# Swapping side chains on a minibinder for a CobQ/CobB/MinD/ParA domain protein

The target is a CobQ/CobB/MinD/ParA nucleotide binding domain-containing protein, and the binder is a helical minibinder of 89 residues.

Target sequence: MGYKIAFVSQKGGVSKSTLSRALGTTYAAAGWNVKIADLDINQSTSFTWLQRRLKSGVTPEVAVETFGTVASALKVADTYDLMIFDGAPHATKATAEVARLADLVVLPTALSVDDLEPTVRLANTLTGQEGVPIERIAIALSKVGKSKTQLQDARAYLAHTPYFVLDGQVPERDAFVLAQDKGLSIVETPFKGPKAQADELIQNIINRFESLVQSA

Starting binder sequence: MTDEEHDIRSAIFYLALFYQGEVRKANRAIARTRAASGGTGEGQAEIARLEGRKQALAREFHAKVSVLEPFDPANARSAREMVDRLVRR

Predicted structure:
Amino acid sequence: MGYKIAFVSQKGGVSKSTLSRALGTTYAAAGWNVKIADLDINQSTSFTWLQRRLKSGVTPEVAVETFGTVASALKVADTYDLMIFDGAPHATKATAEVARLADLVVLPTALSVDDLEPTVRLANTLTGQEGVPIERIAIALSKVGKSKTQLQDARAYLAHTPYFVLDGQVPERDAFVLAQDKGLSIVETPFKGPKAQADELIQNIINRFESLVQSA
Amino acid sequence: MTDEEHDIRSAIFYLALFYQGEVRKANRAIARTRAASGGTGEGQAEIARLEGRKQALAREFHAKVSVLEPFDPANARSAREMVDRLVRR
């Protein structure tokens, strides 16, 4: 049985696809057989990203497929070492389904109160109502701006929740947009500073995943 | 962190991630073989072969990480512990 990592969020535009691609390309570069399951059938932006990657001849290869249901993704999941679920916006049934199945559930969020409160509310629903163990939730900070105070306040707010908060953060960077326009992920940007920032968060996701599956 | 320090940390990380993947594949194959044919001589022989592969993977990993260890001993130590734990499974 293959492993499963899910990226889910209450709001769109919080970097689910960006982080899914970065995680997928990291594992693929390490020789894992990986598929990204894009659950947003209407937008399918990670499938479009794959088209750019294939056209550019970029290696390693990363499988991406759009699925209308979690059940259809599960039919092929066991043929991969890892399936990464890129959750659809507004699809609360699919969100709960994938969160119950995943070995790690990553909730990306930006740092405003309007981002943080819905993220914690989703985590509370998943753990309180949908049967997701608290230890499987990990909060990732994305779209981080320049304010060190805002970052400190966000981490202080999240420290009052029972959920694991990943060290590191992904800022908004032109380097990340440029990379993804070429079918690269944010860990594949040629710019060393931005790459190191992306690497830190992604490697911390992987370290958290490993700690959870080793202890099971 | 300097560019060189990041490069070493990443090299250790990717090396460990590769071997973790290979050992996990072997562990899944052992589990499948045990469930399907663990009571047979053929199944036990396959389990023994897969256990031997895990030991070989561990030796390869430790040899490769030893080249990087002087430059980042803490990460190399953590990586060794992670791979060794999987091999013992």

The site on the target has a nonpolar center formed by Y27, A30, W32 and I206. Around it lie polar and charged residues, among them D81, D199, Q203, E210 and Q214. The binder lays helix 1 across this surface, while helix 3 meets the target near Q214.

All structures and effects described here come from computation rather than from experiment.

## Mutant 1: F to L at position 13, L to W at position 17

Swapping F to L at position 13 and L to W at position 17 gives a large predicted loss of affinity against the starting design. Both sit in helix 1, where F13 rests against target Q203 and I206, and L17 nestles among target Y27, A30, W32 and I206. The mutant cannot be placed reliably, so its contacts are unknown. Tryptophan may be too bulky for the space that leucine fills.

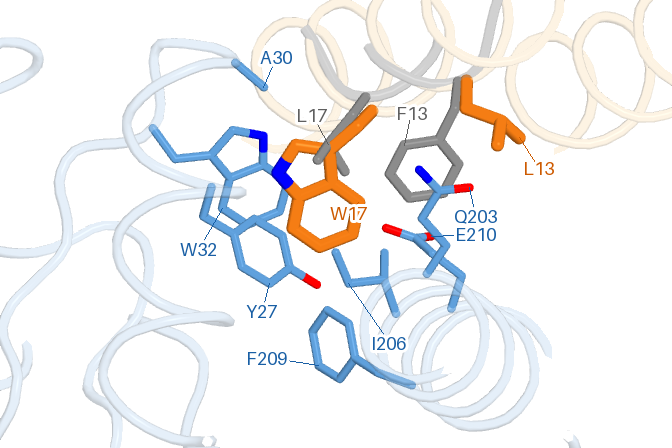
L to W at position 17 and F to L at position 13, overlaid on the earlier design's pose, with old side chains gray, new ones orange, and target residues including Y27, W32, Q203 and I206 blue. Throughout, dashed lines are the polar contacts of just the one model drawn; the description keeps to bonds found in a majority of the models.

## Mutant 2: F to L at position 13, R to I at position 85

With F to L at position 13 and R to I at position 85, predicted affinity is about the same, and the starting design stays. Leucine keeps phenylalanine's contacts with target Q203 and I206. In helix 3, isoleucine still touches target Q214, though without arginine's hydrogen bond. Since leucine is tolerated at position 13, the tryptophan is the likelier cause of the loss in mutant 1.

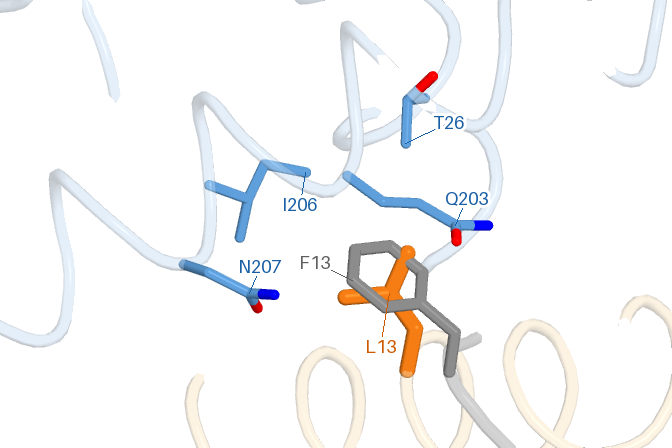
F to L at position 13, with target T26, Q203, I206 and N207.

## Mutant 3: G to F at position 21

G to F at position 21 is expected to make a much weaker binder. The glycine, in helix 1, only grazes target W32. Phenylalanine presses against target W32 and D81, but its neighbors pay for it: binder L17 loses its backbone hydrogen bond to target W32, F18 leaves target A30, and K25 loses its salt bridge to target D81. The ring probably wedges apart surfaces that glycine lets lie close.

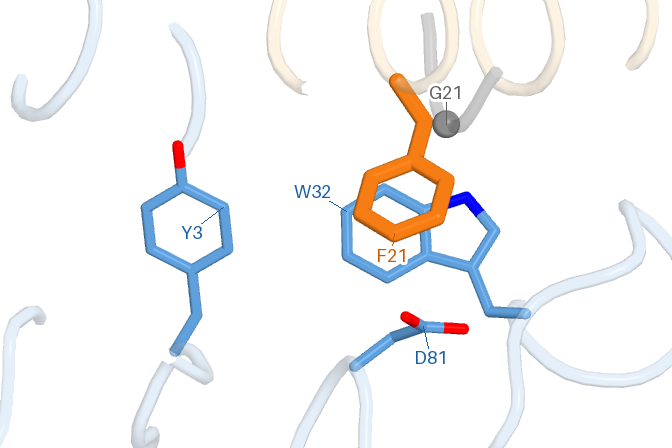
G to F at position 21, beside target Y3, W32 and D81.

## Mutant 4: F to K at position 13, L to M at position 17

Predicted affinity is far lower after F to K at position 13 and L to M at position 17. No dependable bound structure emerges. Lysine would bring a charge to where phenylalanine covers the target's nonpolar I206, and flexible methionine may fit the center less snugly than leucine. Either swap could be responsible.

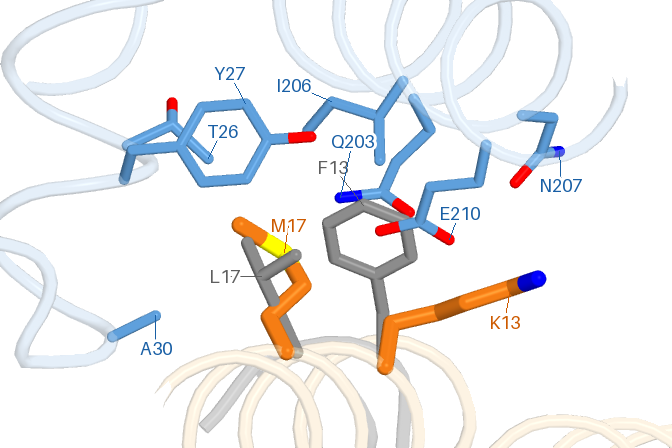
L to M at position 17 and F to K at position 13, with target Y27, A30, Q203 and I206.

## Mutant 5: Q to P at position 20, R to H at position 24

Together, Q to P at position 20 and R to H at position 24 are expected to reduce affinity. Glutamine lies against target E210, which proline hardly reaches. Histidine keeps arginine's hydrogen bond to target Y3, trades the salt bridge with target E210 for a hydrogen bond, and adds contact with target W32. Because histidine remains well engaged, suspicion falls on proline, which lacks the backbone NH that helps hold a helix together.

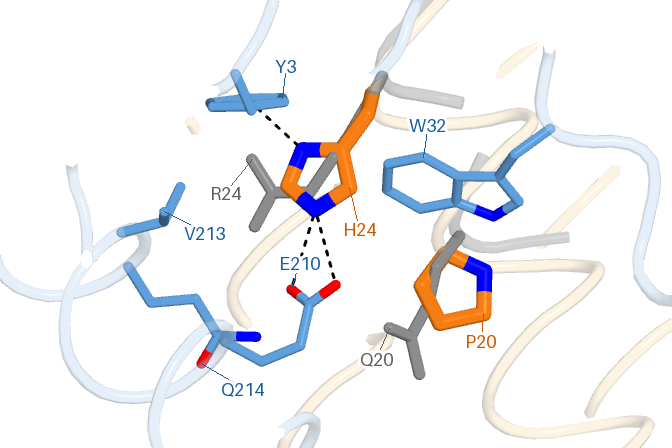
R to H at position 24 and Q to P at position 20, near target Y3, W32 and E210.

## Mutant 6: S to E at position 10, R to M at position 85

Combining S to E at position 10 with R to M at position 85 brings a large predicted loss. The serine, in helix 1, makes only faint contact with target D199 and Q203. Glutamate forms a salt bridge with target K195 but also sits close to target D199, and repulsion between the acids may outweigh that attraction. Methionine gives up the hydrogen bond to target Q214, but so does isoleucine in mutant 2 without evident cost, which points to the glutamate.

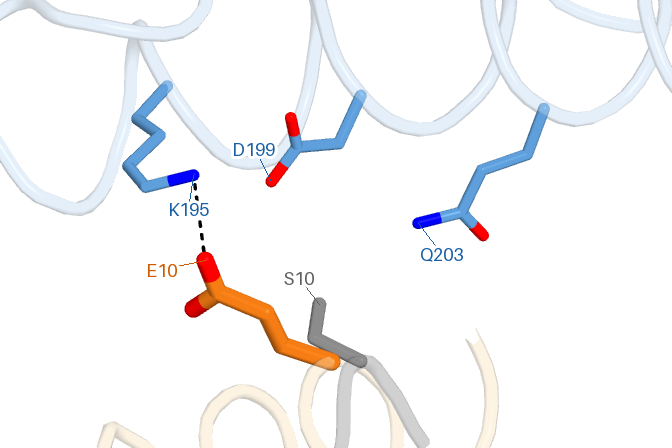
S to E at position 10, with target K195, D199 and Q203.

## Mutant 7: S to M at position 10

S to M at position 10 is expected to enhance affinity, and this mutant replaces the start as the best design so far. Methionine lies along target D199 and Q203, which serine scarcely reaches. Even polar residues have carbon atoms to pack against, and a long, uncharged side chain can apparently use them without the repulsion that glutamate meets.

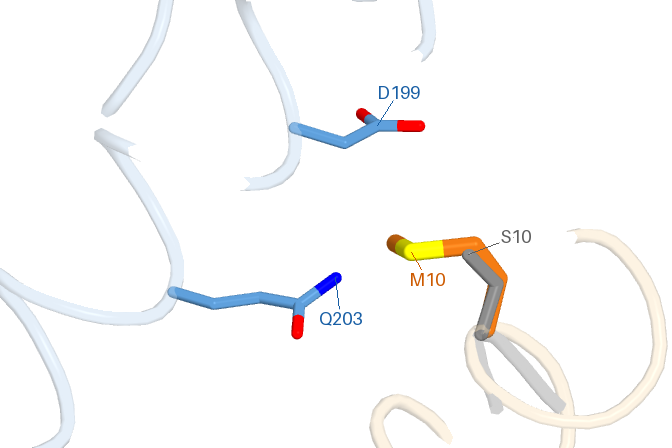
S to M at position 10, with target D199 and Q203.

## Mutant 8: L to H at position 17

L to H at position 17 leaves predicted affinity far below that of the best design so far. The bound arrangement becomes uncertain, so no new contacts can be read. This single swap shows that position 17 is sensitive on its own. A flat, polar ring is probably a poor substitute for leucine among target Y27, A30, W32 and I206.

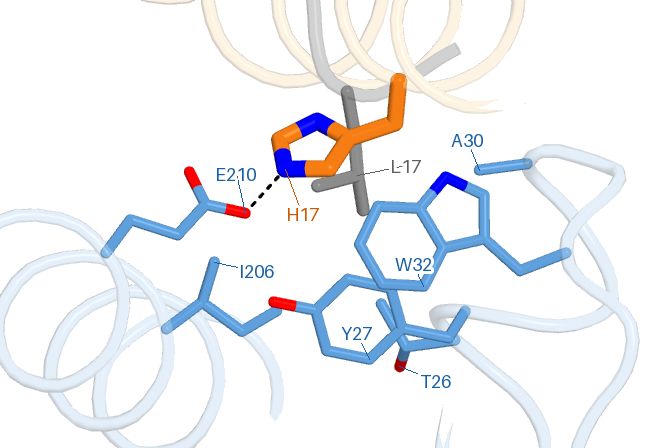
L to H at position 17, with target Y27, A30, W32 and I206.

## Mutant 9: F to Y at position 18

Changing F to Y at position 18 makes no real difference to predicted affinity, and the swap is not kept. Either ring reaches from helix 1 to target A30. The added hydroxyl makes no hydrogen bond to the target, so it seems to offer little.

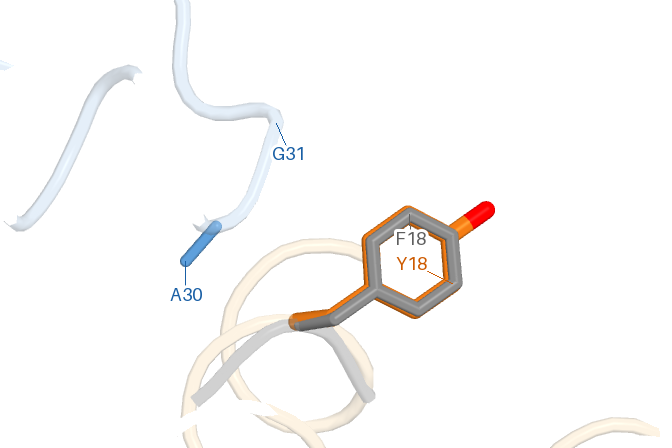
F to Y at position 18, beside target A30 and G31.

## Mutant 10: Q to L at position 20, K to R at position 25

Q to L at position 20 and K to R at position 25 yield a predicted gain, and both join M10 in the best design so far. In the preceding design the glutamine only brushes target E210, whereas leucine settles against it and, unlike proline, suits a helix. Arginine preserves lysine's salt bridge to target D81, and its broader charged group adds a hydrogen bond to the backbone of target G31. Either swap, or both, may supply the gain.

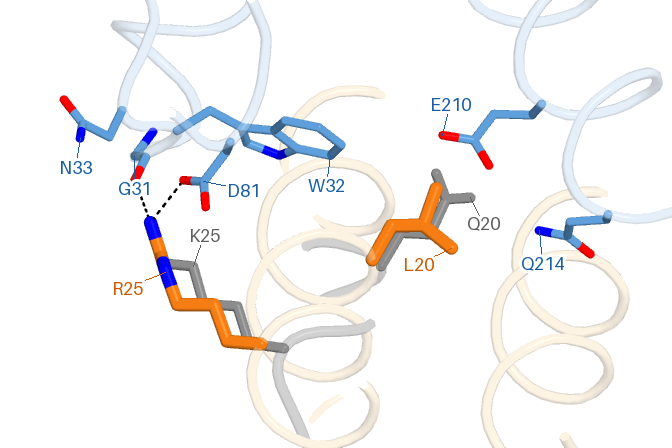
K to R at position 25 and Q to L at position 20, with target G31, W32, D81 and E210.

## Mutant 11: L to R at position 86

After L to R at position 86, predicted affinity is essentially unchanged, so leucine stays. That leucine, in helix 3, skims target Q214, while arginine reaches target Y3 with a hydrogen bond and E210 with a salt bridge. However, binder R24 loses those very bonds and shifts to other partners. The new arginine seems mainly to take over a job already being done.

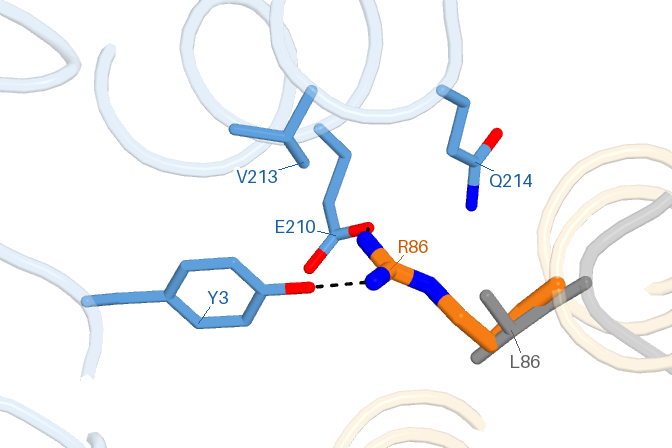
L to R at position 86, with target Y3, E210, V213 and Q214.

## Mutant 12: R to S at position 9, G to M at position 21

The mutant carrying R to S at position 9 and G to M at position 21 is expected to be a weaker binder. Serine, in helix 1, retains little of arginine's contact with target Q203. Methionine meets target G31 and W32, but binder L17 no longer rests on that tryptophan and binder R25 loses its hydrogen bond to target G31. The likeness to mutant 3 suggests crowding at position 21, though the serine may contribute.

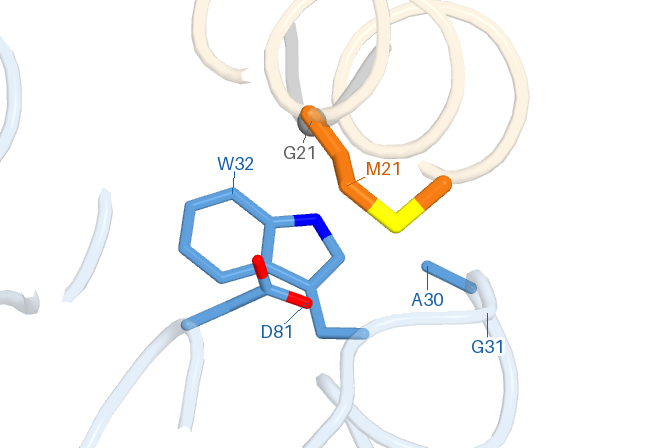
G to M at position 21, near target A30, G31, W32 and D81.

## Mutant 13: H to R at position 6, L to G at position 17

H to R at position 6 with L to G at position 17 is expected to reduce affinity sharply. Before the swaps, binder H6, early in helix 1, touches target A196 and hydrogen-bonds to target D199. Afterward, the modelled complex is too uncertain to interpret. Glycine removes the side chain that fills the nonpolar center and also tends to loosen helices, a plausible cause that cannot be separated from the arginine's effect.

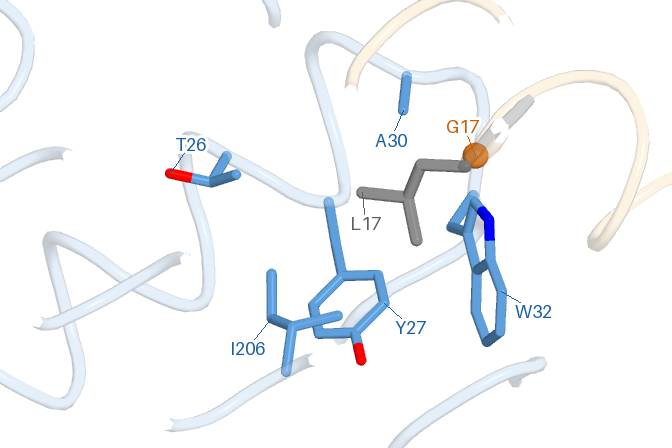
L to G at position 17, overlaid on the earlier design's pose, with target Y27, A30, W32 and I206.

## Mutant 14: H to N at position 6, L to D at position 17

Pairing H to N at position 6 with L to D at position 17 makes predicted affinity much lower. Again there is no trustworthy placement on the target. Burying aspartate in leucine's nonpolar surroundings would mean stripping water from a charge, which is usually costly. Asparagine might also fail to reproduce histidine's hydrogen bond to target D199.

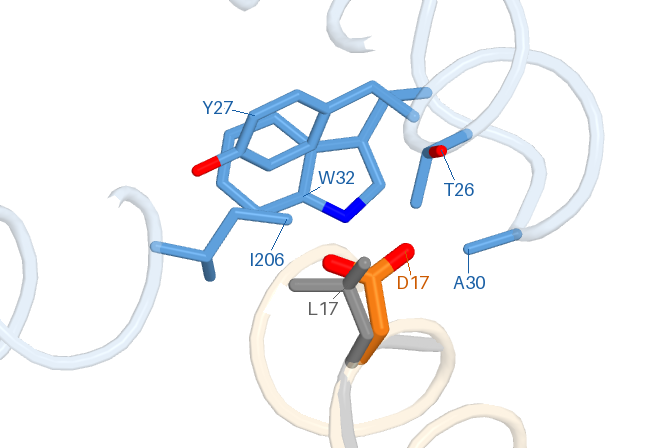
L to D at position 17, superimposed on the earlier design's pose, with target Y27, A30, W32 and I206.

## Mutant 15: R to H at position 24, M to Q at position 82

With R to H at position 24 and M to Q at position 82, predicted affinity is higher, making this the best design so far. Histidine gives up arginine's salt bridge but hydrogen-bonds to target Y3 and E210, with its ring against both of them and target W32. In helix 3, glutamine keeps methionine's contact with target E210 and backbone hydrogen bond to Q214, and its amide adds a hydrogen bond to target N207.

Neither swap is tested alone, so the credit cannot be divided. Still, the same histidine appears in mutant 5, which strengthens the case against the proline there.

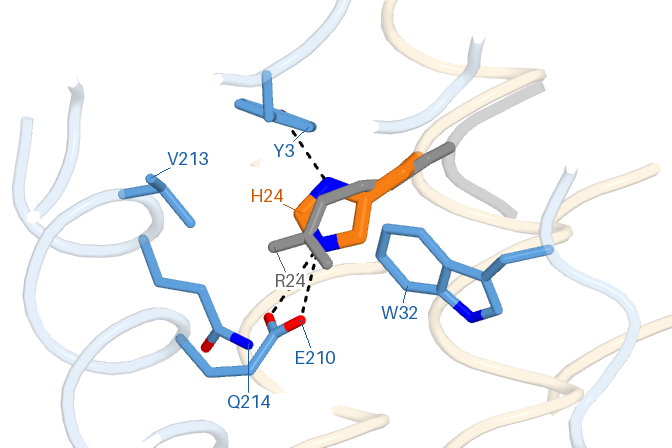
R to H at position 24, with target Y3, W32 and E210.

## Mutant 16: R to Q at position 9

R to Q at position 9 leaves predicted affinity about level and is not carried forward. Arginine has only a glancing contact with target Q203 in this design, and glutamine forms a hydrogen bond to it. Such a bond may bring little because it replaces bonds that both amides could make with water.

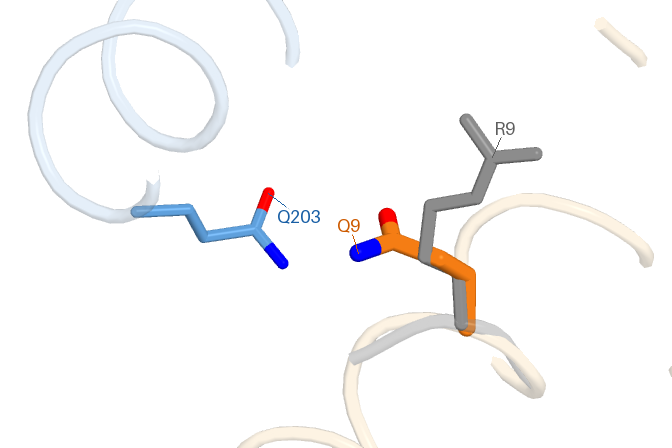
R to Q at position 9, beside target Q203.

## Mutant 17: R to D at position 25, L to F at position 86

Swapping R to D at position 25 and L to F at position 86 results in a predicted loss. Aspartate forfeits arginine's salt bridge to target D81 and hydrogen bond to target G31, and sets its own negative charge near D81. Phenylalanine keeps leucine's contact with target Q214 and extends to V213. The charge reversal is the likelier cause, although the swaps are not tested apart.

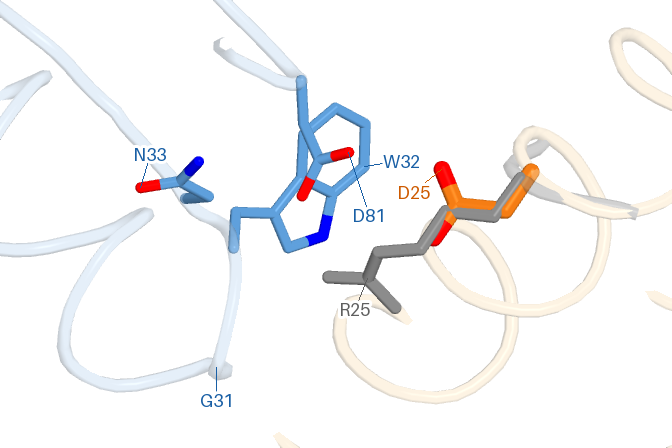
R to D at position 25, with target G31, W32, N33 and D81.

## The final design

Mutant 15 is the best design overall. It carries S to M at position 10, Q to L at position 20, R to H at position 24, K to R at position 25 and M to Q at position 82. Its predicted affinity is far higher than that of the start, and its interface is modelled with confidence.

Final binder sequence: MTDEEHDIRMAIFYLALFYLGEVHRANRAIARTRAASGGTGEGQAEIARLEGRKQALAREFHAKVSVLEPFDPANARSAREQVDRLVRR

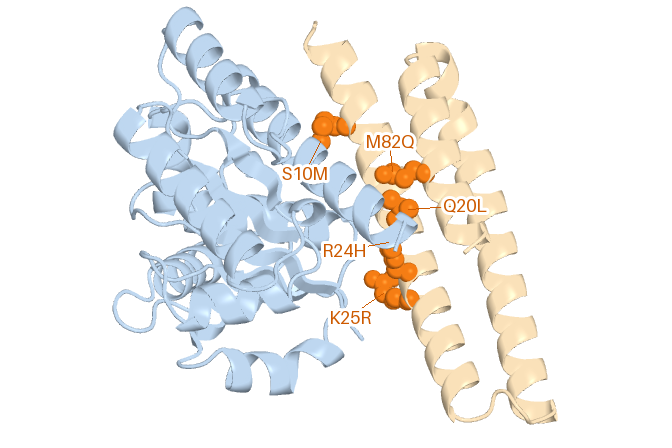
The whole final complex, with the target pale blue, the binder pale orange and the side chains that differ from the start as orange spheres.

## What this target wants from a binder

The predictions favor a helix that fits closely over the target's nonpolar center. Binder L17 appears to be the anchor, since every mutant replacing it shows a large predicted loss. Beside it, position 13 accepts F or L and position 18 accepts F or Y, while position 21 does best as glycine.

Around that center, the favored binder has a long, uncharged M10 against target D199 and Q203, a helix-friendly L20 against target E210, and a positive R25 facing target D81. Its H24 combines packing and hydrogen bonding at target Y3 and E210, and its Q82 offers an amide to target N207. Of these swaps, only the methionine has a predicted gain shown in isolation. Binder positions 9, 85 and 86 seem more forgiving.

The predictions argue against acidic residues at binder positions 10 and 25, proline at position 20 and bulk at position 21. They also give little reason to add a contact that displaces one the binder already makes.